# Side-chain replacements in a minibinder against methionine--tRNA ligase

The target was methionine--tRNA ligase from Pseudomonadota.

Target sequence: MKHWWEASKEEVKAAAAPVTGPLADDPIQETITFDDFAKVDLRVALIENAEFVEGSDKLLRLTLDLGGEKRNVFSGIRSAYPDPQALIGRHTIMVANLAPRKMRFGISEGMVMAAGPGGKDIFLLSPDAGAKPGHQVK

Starting binder sequence: DILWPGERRRLKRILRRFLAALEAGKYSREALKAYAEAFKSLEQMVKDQEPSEEVERMASLARELADLAEKGGDRERMISIIRELLEMLQ

Co-folded model of the target and the binder:
Amino acid sequence: MKHWWEASKEEVKAAAAPVTGPLADDPIQETITFDDFAKVDLRVALIENAEFVEGSDKLLRLTLDLGGEKRNVFSGIRSAYPDPQALIGRHTIMVANLAPRKMRFGISEGMVMAAGPGGKDIFLLSPDAGAKPGHQVK
Amino acid sequence: DILWPGERRRLKRILRRFLAALEAGKYSREALKAYAEAFKSLEQMVKDQEPSEEVERMASLARELADLAEKGGDRERMISIIRELLEMLQ
């Protein structure tokens, strides 16, 4: 997900052109095949813990429960979620099959799904009530 | 690999828009401030990556570009920085 540059997107958009709306700002990308989409393993995850990352203005450290497997994920959503305690207990959607990524704070084991232009307008994706950790998005 | 492919694409788009605006001489103070905030955010994100010479260079360029945009000065230096950043993102 594109977190950091979205933080100022509203400001740049307003100053650059008289065109409005999310699709005008970020046009739909080229067509993909079903096989392309099927490569991405999206899962429901429980946010078991969420905390600030000391030394980072951008990151929260999330502990995600996939229903018997836990993941450590660094996510650049701090500007939109300045009270990480409020995230604990929520269900969200994550990409479960990304290669681990080394950060200076440790290894990130996935990516949470979010929408929005950035800044304070970052919105985590959540399933309807009843979804369980480990459920696959199809 | 400092950036995910999606992050890389989006950053290239932002840089190209700013480059075009600078070359055309068509930008407002509000636009410059918005670009400055975007590049401050870039510096912060890049600094969160595993340290390397490339990470340090990108963070330094992002910091300088943000500072210049905020002041509204040295247009040619800003163009030079944008071109270097785009080259790094190839």

All structures and outcomes here were predicted by computation, and none was tested experimentally.

## 1. p.Lys47Arg

The replacement p.Lys47Arg, in helix 2 of the binder, left predicted affinity about the same. Both lysine and arginine hydrogen-bonded to target Arg104 through their backbone, a contact that needs no particular side chain. New contacts elsewhere brought no clear benefit, and the starting design remained the running best.

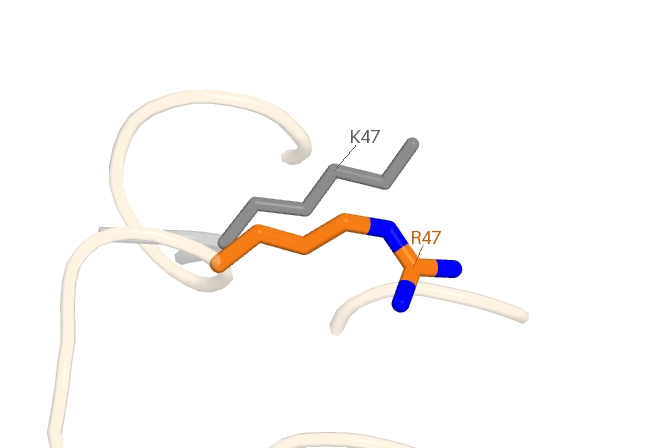
The p.Lys47Arg site, with the old side chain gray and the new one orange; target residues, blue in close-ups, were too distant to draw here. These views use one predicted model apiece and draw its polar contacts as dashes; the description keeps to bonds found in a majority of the models.

## 2. p.Gln49Glu

The predicted effect of p.Gln49Glu, in the loop after helix 2, was neutral. A hydrogen bond to target Arg101 became a salt bridge, while binder Ile2 lost its backbone hydrogen bond to the same arginine. Gain and loss may have offset each other, and the mutant was not kept.

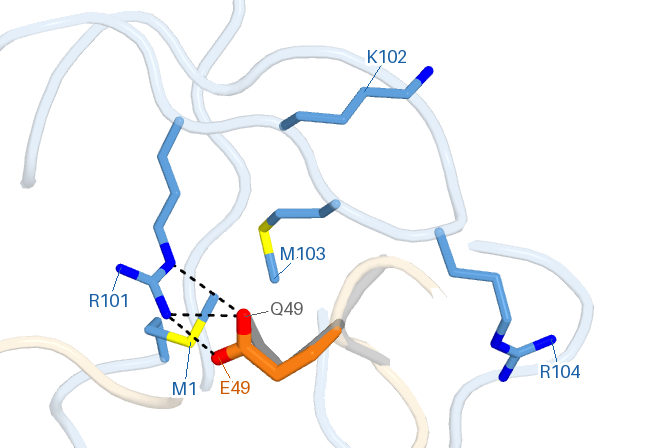
The p.Gln49Glu replacement beside target Arg101, Lys102, Met103 and Arg104.

## 3. p.Glu7Phe

In helix 1, p.Glu7Phe was predicted neither to stabilize nor to destabilize the complex, and was set aside. The salt bridge to target Arg101 disappeared, the binder shifted, and phenylalanine found no lasting partner. That salt bridge therefore seemed dispensable, although new packing of binder Glu50 against target Met103 may have compensated.

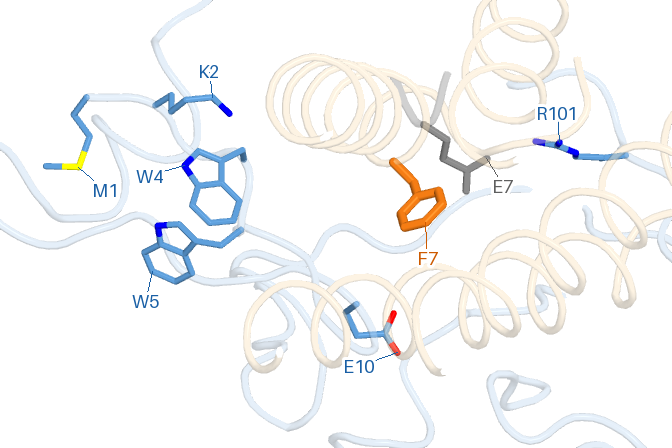
The p.Glu7Phe replacement with target Trp4, Trp5, Glu10 and Arg101.

## 4. p.Glu30Ser

Predicted affinity held steady with p.Glu30Ser in helix 2. Glutamate had made no persistent contact with the target, and serine only grazed target Glu10 as the binder moved. The position appeared to contribute little, and the running best was unchanged.

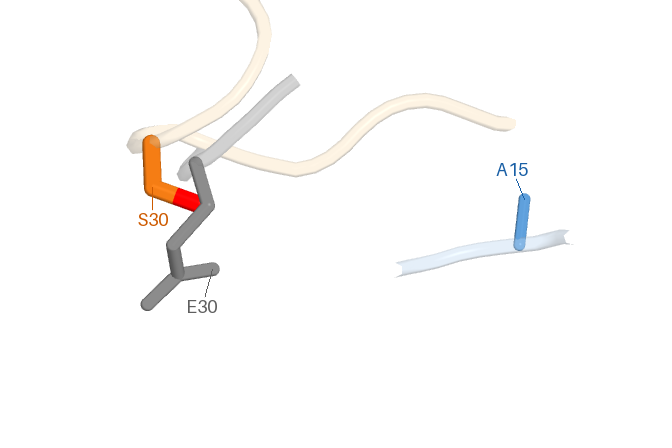
The p.Glu30Ser replacement near target Ala15.

## 5. p.Arg13Trp, p.Ala34Met and p.Ser41Ile

Combining p.Arg13Trp in helix 1 with p.Ala34Met and p.Ser41Ile in helix 2 was predicted to destabilize the complex greatly. Binder Arg13 had formed a salt bridge with target Asp26, and binder Ser41 a hydrogen bond with target Lys58, while position 34 had no regular partner. Bulky hydrophobic side chains are poor substitutes in such polar pairings. However, the mutant could not be placed reliably on the target, so the cause stayed uncertain. It was discarded.

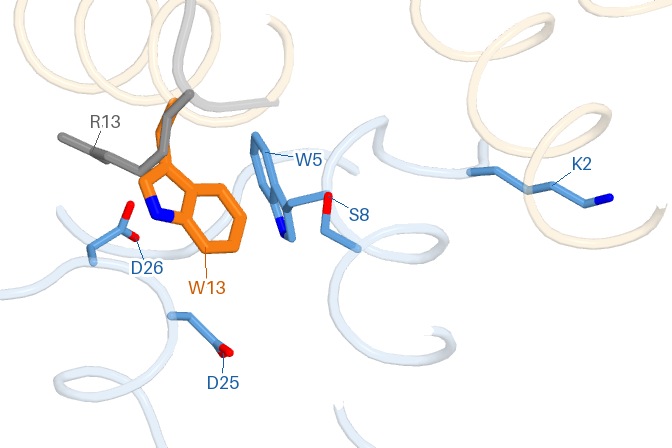
The p.Arg13Trp replacement with target Trp5, Asp25 and Asp26.

## 6. p.Ile2Glu, p.Glu7Val, p.Arg10His and p.Tyr35Phe

With p.Ile2Glu, p.Glu7Val, p.Arg10His and p.Tyr35Phe together, predicted affinity fell sharply. Binder Ile2 and Glu7 had engaged target Arg101, binder Arg10 had paired with target Asp26, and Tyr35 in helix 2 had no sustained contact. Valine and mostly neutral histidine would remove two salt bridges from helix 1, which might explain why no dependable binding arrangement emerged. No single replacement could be blamed, and none was retained.

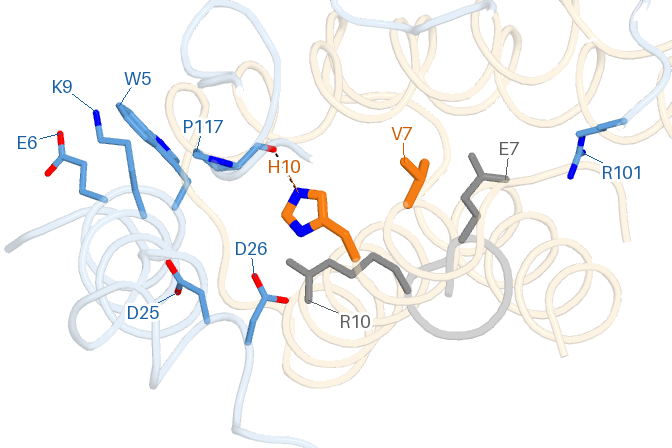
The p.Arg10His and p.Glu7Val replacements with target Trp5, Asp25, Asp26 and Arg101.

## 7. p.Gln44Ala

In helix 2, p.Gln44Ala was predicted to stabilize the complex. Glutamine and alanine both rested against target Lys58, so the contacts did not explain the gain. Alanine favors helices and has no flexible side chain to immobilize on binding, either of which might have helped. This mutant became the running best.

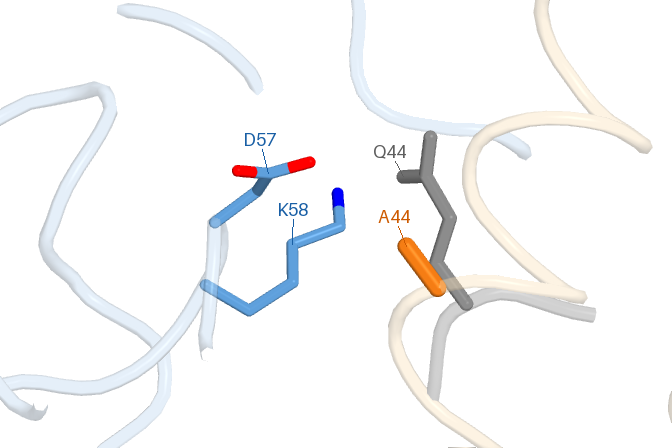
The p.Gln44Ala replacement beside target Asp57 and Lys58.

## 8. p.Arg9Thr, p.Ala31Arg and p.Ser41Thr

The joint predicted effect of p.Arg9Thr, p.Ala31Arg and p.Ser41Thr was negative. In helix 1, the shorter Thr9 lost arginine's hydrogen bond and packing with target Gln29. In helix 2, Arg31 gave up a marginal contact with target Glu11, and Thr41 only brushed target Lys58, whereas serine had hydrogen-bonded to it and packed against target Trp4. The lost hydrogen bonds were a plausible cause, and the mutant was dropped.

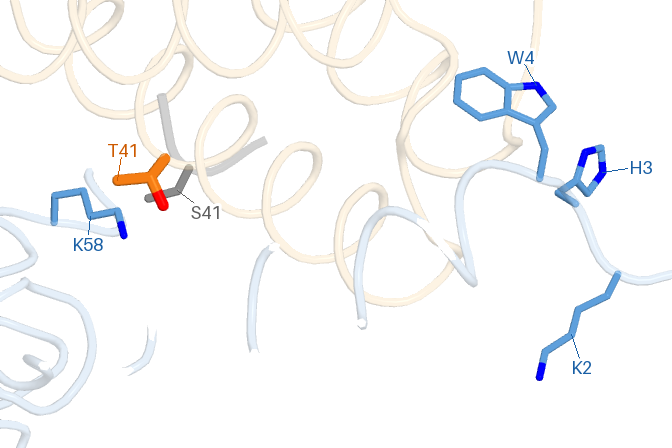
The p.Ser41Thr replacement with target His3, Trp4 and Lys58.

## 9. p.Arg10Val and p.Asp48Met

Pairing p.Arg10Val with p.Asp48Met made predicted affinity fall steeply. Binder Arg10 had lain against target Trp5 and paired with target Asp26. Asp48, in helix 2, had hydrogen-bonded to target Ser56, nestled against target Leu59 and Phe105, and held target Arg104 by both a backbone hydrogen bond and a salt bridge. Nonpolar side chains could not supply either charge pair, which perhaps left the binder without a well-defined placement. Neither replacement was kept.

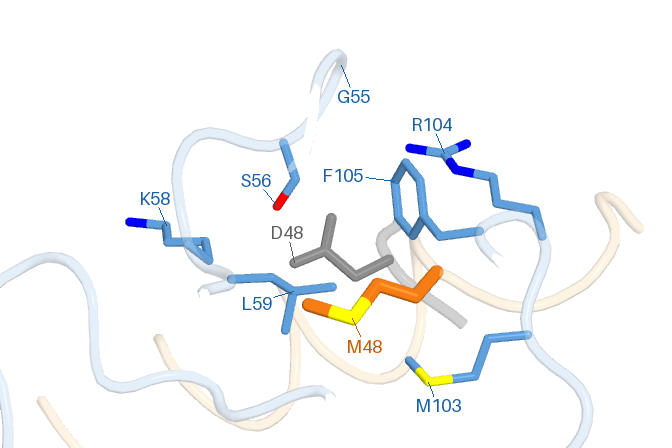
The p.Asp48Met replacement among target Ser56, Leu59, Arg104 and Phe105.

## 10. p.Trp4Gln and p.Gln49Glu

Two loop replacements, p.Trp4Gln and p.Gln49Glu, had a positive predicted effect and entered the running best. Binder Trp4 had touched target Leu98, Arg101 and Met111, of which glutamine kept only the last. Binder Glu49 again turned a hydrogen bond with target Arg101 into a salt bridge, and binder Ile2 let go of that arginine. Since p.Gln49Glu alone had been neutral earlier, the gain may have depended on the combination or on the accompanying shift of the binder.

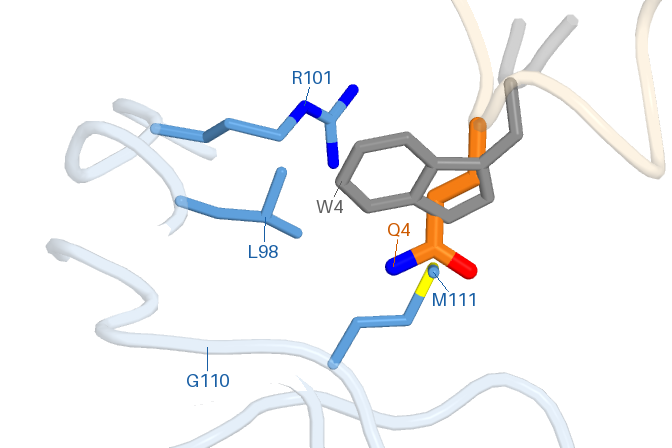
The p.Trp4Gln replacement with target Leu98, Arg101 and Met111.

## 11. p.Arg10Tyr

Predicted affinity was essentially unchanged by p.Arg10Tyr in helix 1. Arginine had by now been hydrogen-bonding to the backbone of target Pro117, whereas tyrosine lay against target Pro117 and Gly118. The binder moved, its Arg13 took up a bond to that backbone, and its Arg17 paired with target Asp25. The exchange appeared even and was not carried forward.

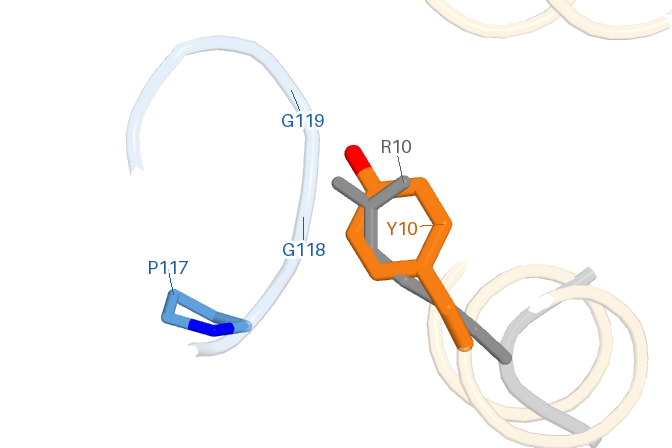
The p.Arg10Tyr replacement beside target Pro117, Gly118 and Gly119.

## 12. p.Asp48Glu

On its own, p.Asp48Glu was predicted to destabilize the complex severely. Aspartate had engaged target Ser56, Leu59, Arg104 and Phe105, but glutamate yielded no trustworthy bound structure and was rejected. Glutamate keeps the charge and adds just one methylene group, so this site apparently required a carboxylate at a precise distance from the backbone.

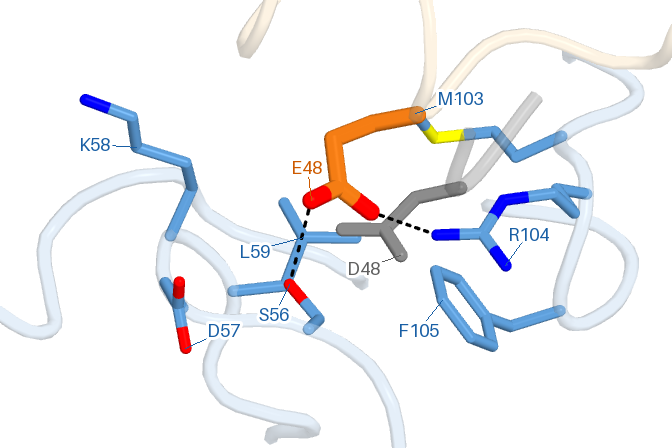
The p.Asp48Glu replacement among target Ser56, Leu59, Arg104 and Phe105.

## 13. p.Leu3Val, p.Gln4Ser, p.Asp48Lys and p.Glu49Asp

For p.Leu3Val, p.Gln4Ser, p.Asp48Lys and p.Glu49Asp, the predicted effect was strongly negative. Binder Leu3 had skimmed target Arg101, binder Gln4 had touched target Met111, and the two acids had paired with target Arg104 and Arg101, respectively. Putting lysine beside target Arg104 was a likely culprit, given the like charges and the sensitivity of position 48. That remained an inference, since the mutant had no reliable placement and carried three other replacements. The running best stood.

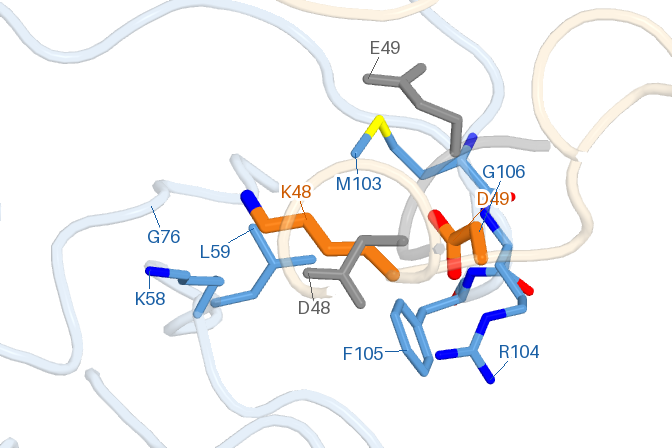
The p.Asp48Lys and p.Glu49Asp replacements, overlaid on the earlier design's pose, with target Lys58, Leu59, Arg104 and Phe105.

## 14. p.Gln4Trp, p.Phe39Val, p.Ser41Asp and p.Met45Ala

When p.Gln4Trp came with p.Phe39Val, p.Ser41Asp and p.Met45Ala in helix 2, predicted affinity rose. The restored tryptophan spread across target Arg101, Met103 and Met111, where glutamine had reached only the last. Binder Asp41 replaced a hydrogen bond to target Lys58 with a salt bridge. Position 45 still packed against that lysine, and position 39 still had no stable partner.

As the binder repositioned, its Glu7 and Arg17 formed salt bridges with target Lys58 and Asp25, and its Arg10 met target Gly118. Broader packing and better charge pairing may both have contributed. All four replacements were carried forward.

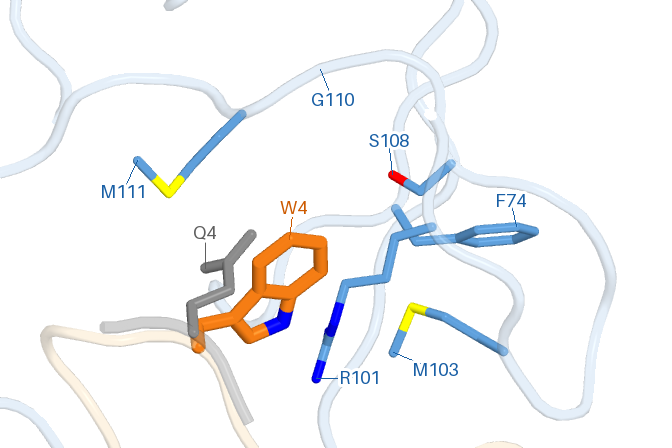
The p.Gln4Trp replacement with target Phe74, Arg101, Met103 and Met111.

## 15. p.Trp4Asp, p.Ala44Asp and p.Lys47Tyr

The mutant bearing p.Trp4Asp, p.Ala44Asp and p.Lys47Tyr was predicted to destabilize the complex and was not kept. The binder's small, charged Asp4 lost all of tryptophan's packing, and its Asp44, though still against target Lys58, approached the like charge of target Asp57. Binder Tyr47 kept the backbone bond to target Arg104 and added packing there, but the shifted binder lost the salt bridge from its Asp48. These costs probably outweighed the added contacts.

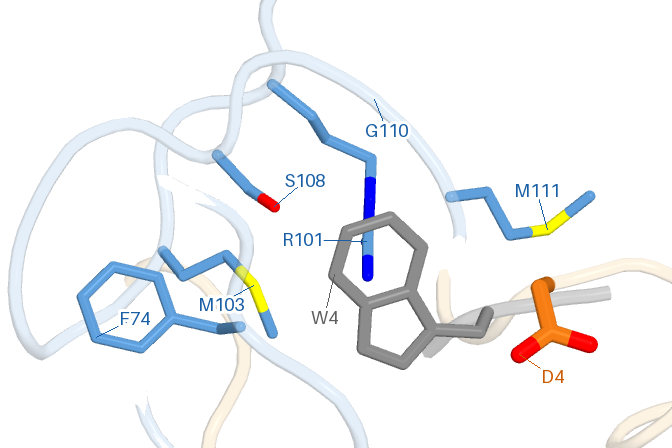
The p.Trp4Asp replacement with target Phe74, Arg101, Met103 and Met111.

## 16. p.Arg13Lys, p.Glu49Ser and p.Pro51Gly

With p.Arg13Lys, p.Glu49Ser and p.Pro51Gly, predicted affinity fell a long way. Binder Lys13 preserved the salt bridge to target Asp26 and hydrogen-bonded to the backbone of target Asp25. In the loop after helix 2, however, Ser49 lost the salt bridge to target Arg101, and Gly51 lost proline's packing against target Arg104. Those losses, perhaps with extra flexibility from glycine, seemed the likelier cause. The mutant was discarded.

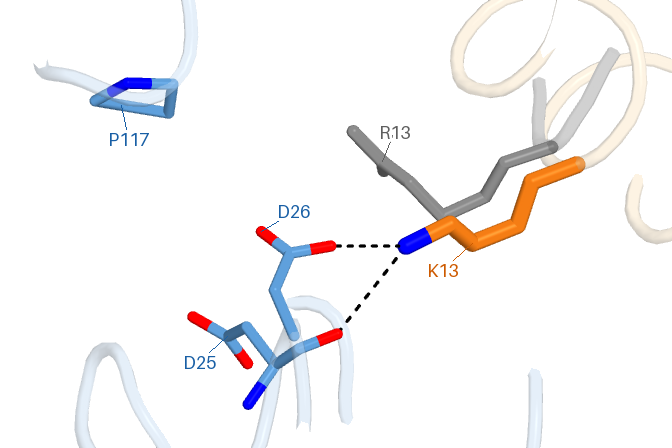
The p.Arg13Lys replacement near target Asp25, Asp26 and Pro117.

## 17. p.Arg10Tyr, p.Leu11Ala and p.Lys40Arg

Together, p.Arg10Tyr, p.Leu11Ala and p.Lys40Arg were predicted to stabilize the complex, giving a new running best. Binder Tyr10 gave up arginine's bond to target Pro117 and lay against target Gly118 and Gly119, whose lack of side chains lets a ring approach closely. Helical positions 11 and 40 had no lasting target contact before or after, and binder Glu7 lost its salt bridge to target Lys58. Tyrosine alone had been neutral in an earlier background, so the contacts did not fully account for the gain.

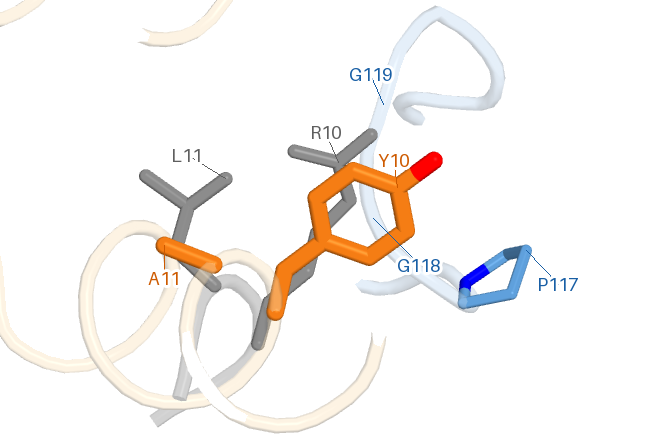
The p.Arg10Tyr and p.Leu11Ala replacements with target Pro117, Gly118 and Gly119.

## 18. p.Lys47Arg

Tried in this background, p.Lys47Arg had a negative predicted effect, and lysine stayed. The backbone hydrogen bond to target Arg104 persisted, leaving no visible reason for the decline. The same replacement had been neutral in the first mutant, suggesting that its effect depended on the surrounding design.

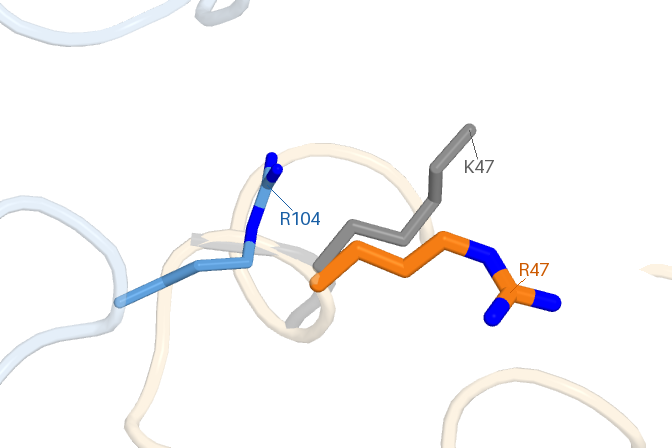
The p.Lys47Arg replacement beside target Arg104.

## 19. p.Leu3Val, p.Glu7Asn and p.Arg13Glu

The combination of p.Leu3Val, p.Glu7Asn and p.Arg13Glu was predicted to destabilize the complex greatly and was rejected. Binder Val3 kept the backbone bond to target Arg101, and position 7 remained peripheral. Binder Arg13 had bonded to target Asp26 and the backbone of target Pro117, whereas glutamate set a negative charge next to that aspartate. Repulsion was a plausible cause, though the binder also shifted, separating its Asp1 from target Arg101 and its Trp4 from target Met111.

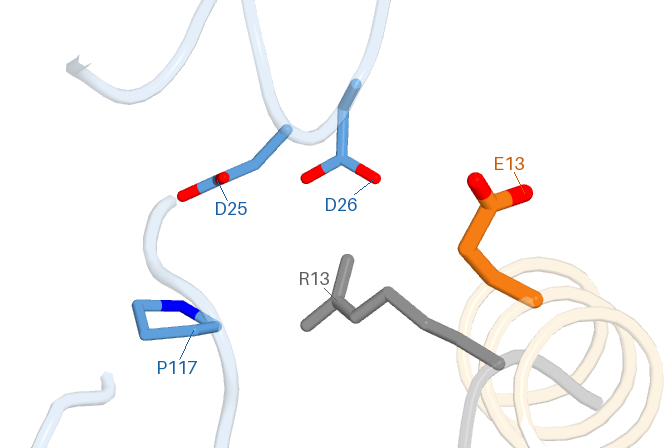
The p.Arg13Glu replacement near target Asp25, Asp26 and Pro117.

## The resulting design

The overall best was mutant 17, with predicted affinity far above that of the start and a confidently modelled interface. It carried p.Arg10Tyr, p.Leu11Ala, p.Phe39Val, p.Lys40Arg, p.Ser41Asp, p.Gln44Ala, p.Met45Ala and p.Gln49Glu.

Final binder sequence: DILWPGERRYAKRILRRFLAALEAGKYSREALKAYAEAVRDLEAAVKDEEPSEEVERMASLARELADLAEKGGDRERMISIIRELLEMLQ

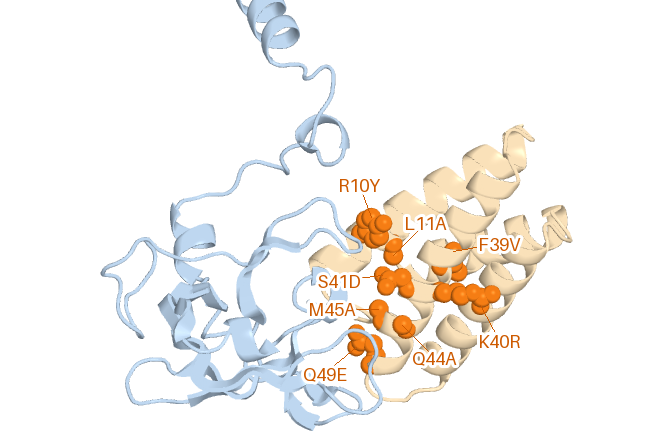
The whole final complex, with the target pale blue, the binder pale orange and side chains that differ from the start as orange spheres.

## What the predictions favored

The clearest preference was for aspartate at binder position 48, fitted among target Ser56, Leu59, Arg104 and Phe105. Around it, the predictions favored complementary charges: binder Asp41 facing target Lys58 and Lys120, binder Glu49 and Glu50 facing target Arg101 and Lys102, and binder Arg13 and Arg17 facing target Asp26 and Asp25.

For packing, they favored alanine at binder position 44, beside target Lys58. Binder Ala45 against the same lysine, binder Trp4 on target Met103 and Met111, binder Tyr10 over target Gly118 and Gly119, and binder Pro51 on target Arg104 completed the fit, although none was shown to help alone, and glutamine had also served at position 4. Binder positions 1, 3 and 47 hydrogen-bonded through their backbones.

The predictions argued against altering binder Asp48, even to glutamate, and against arginine at position 47 in the final background. With less certainty, because the replacements came in groups, they also disfavored acids at binder positions 13 and 44 beside the target's own acids, aspartate at position 4, and stripping the contacts from positions 49 and 51.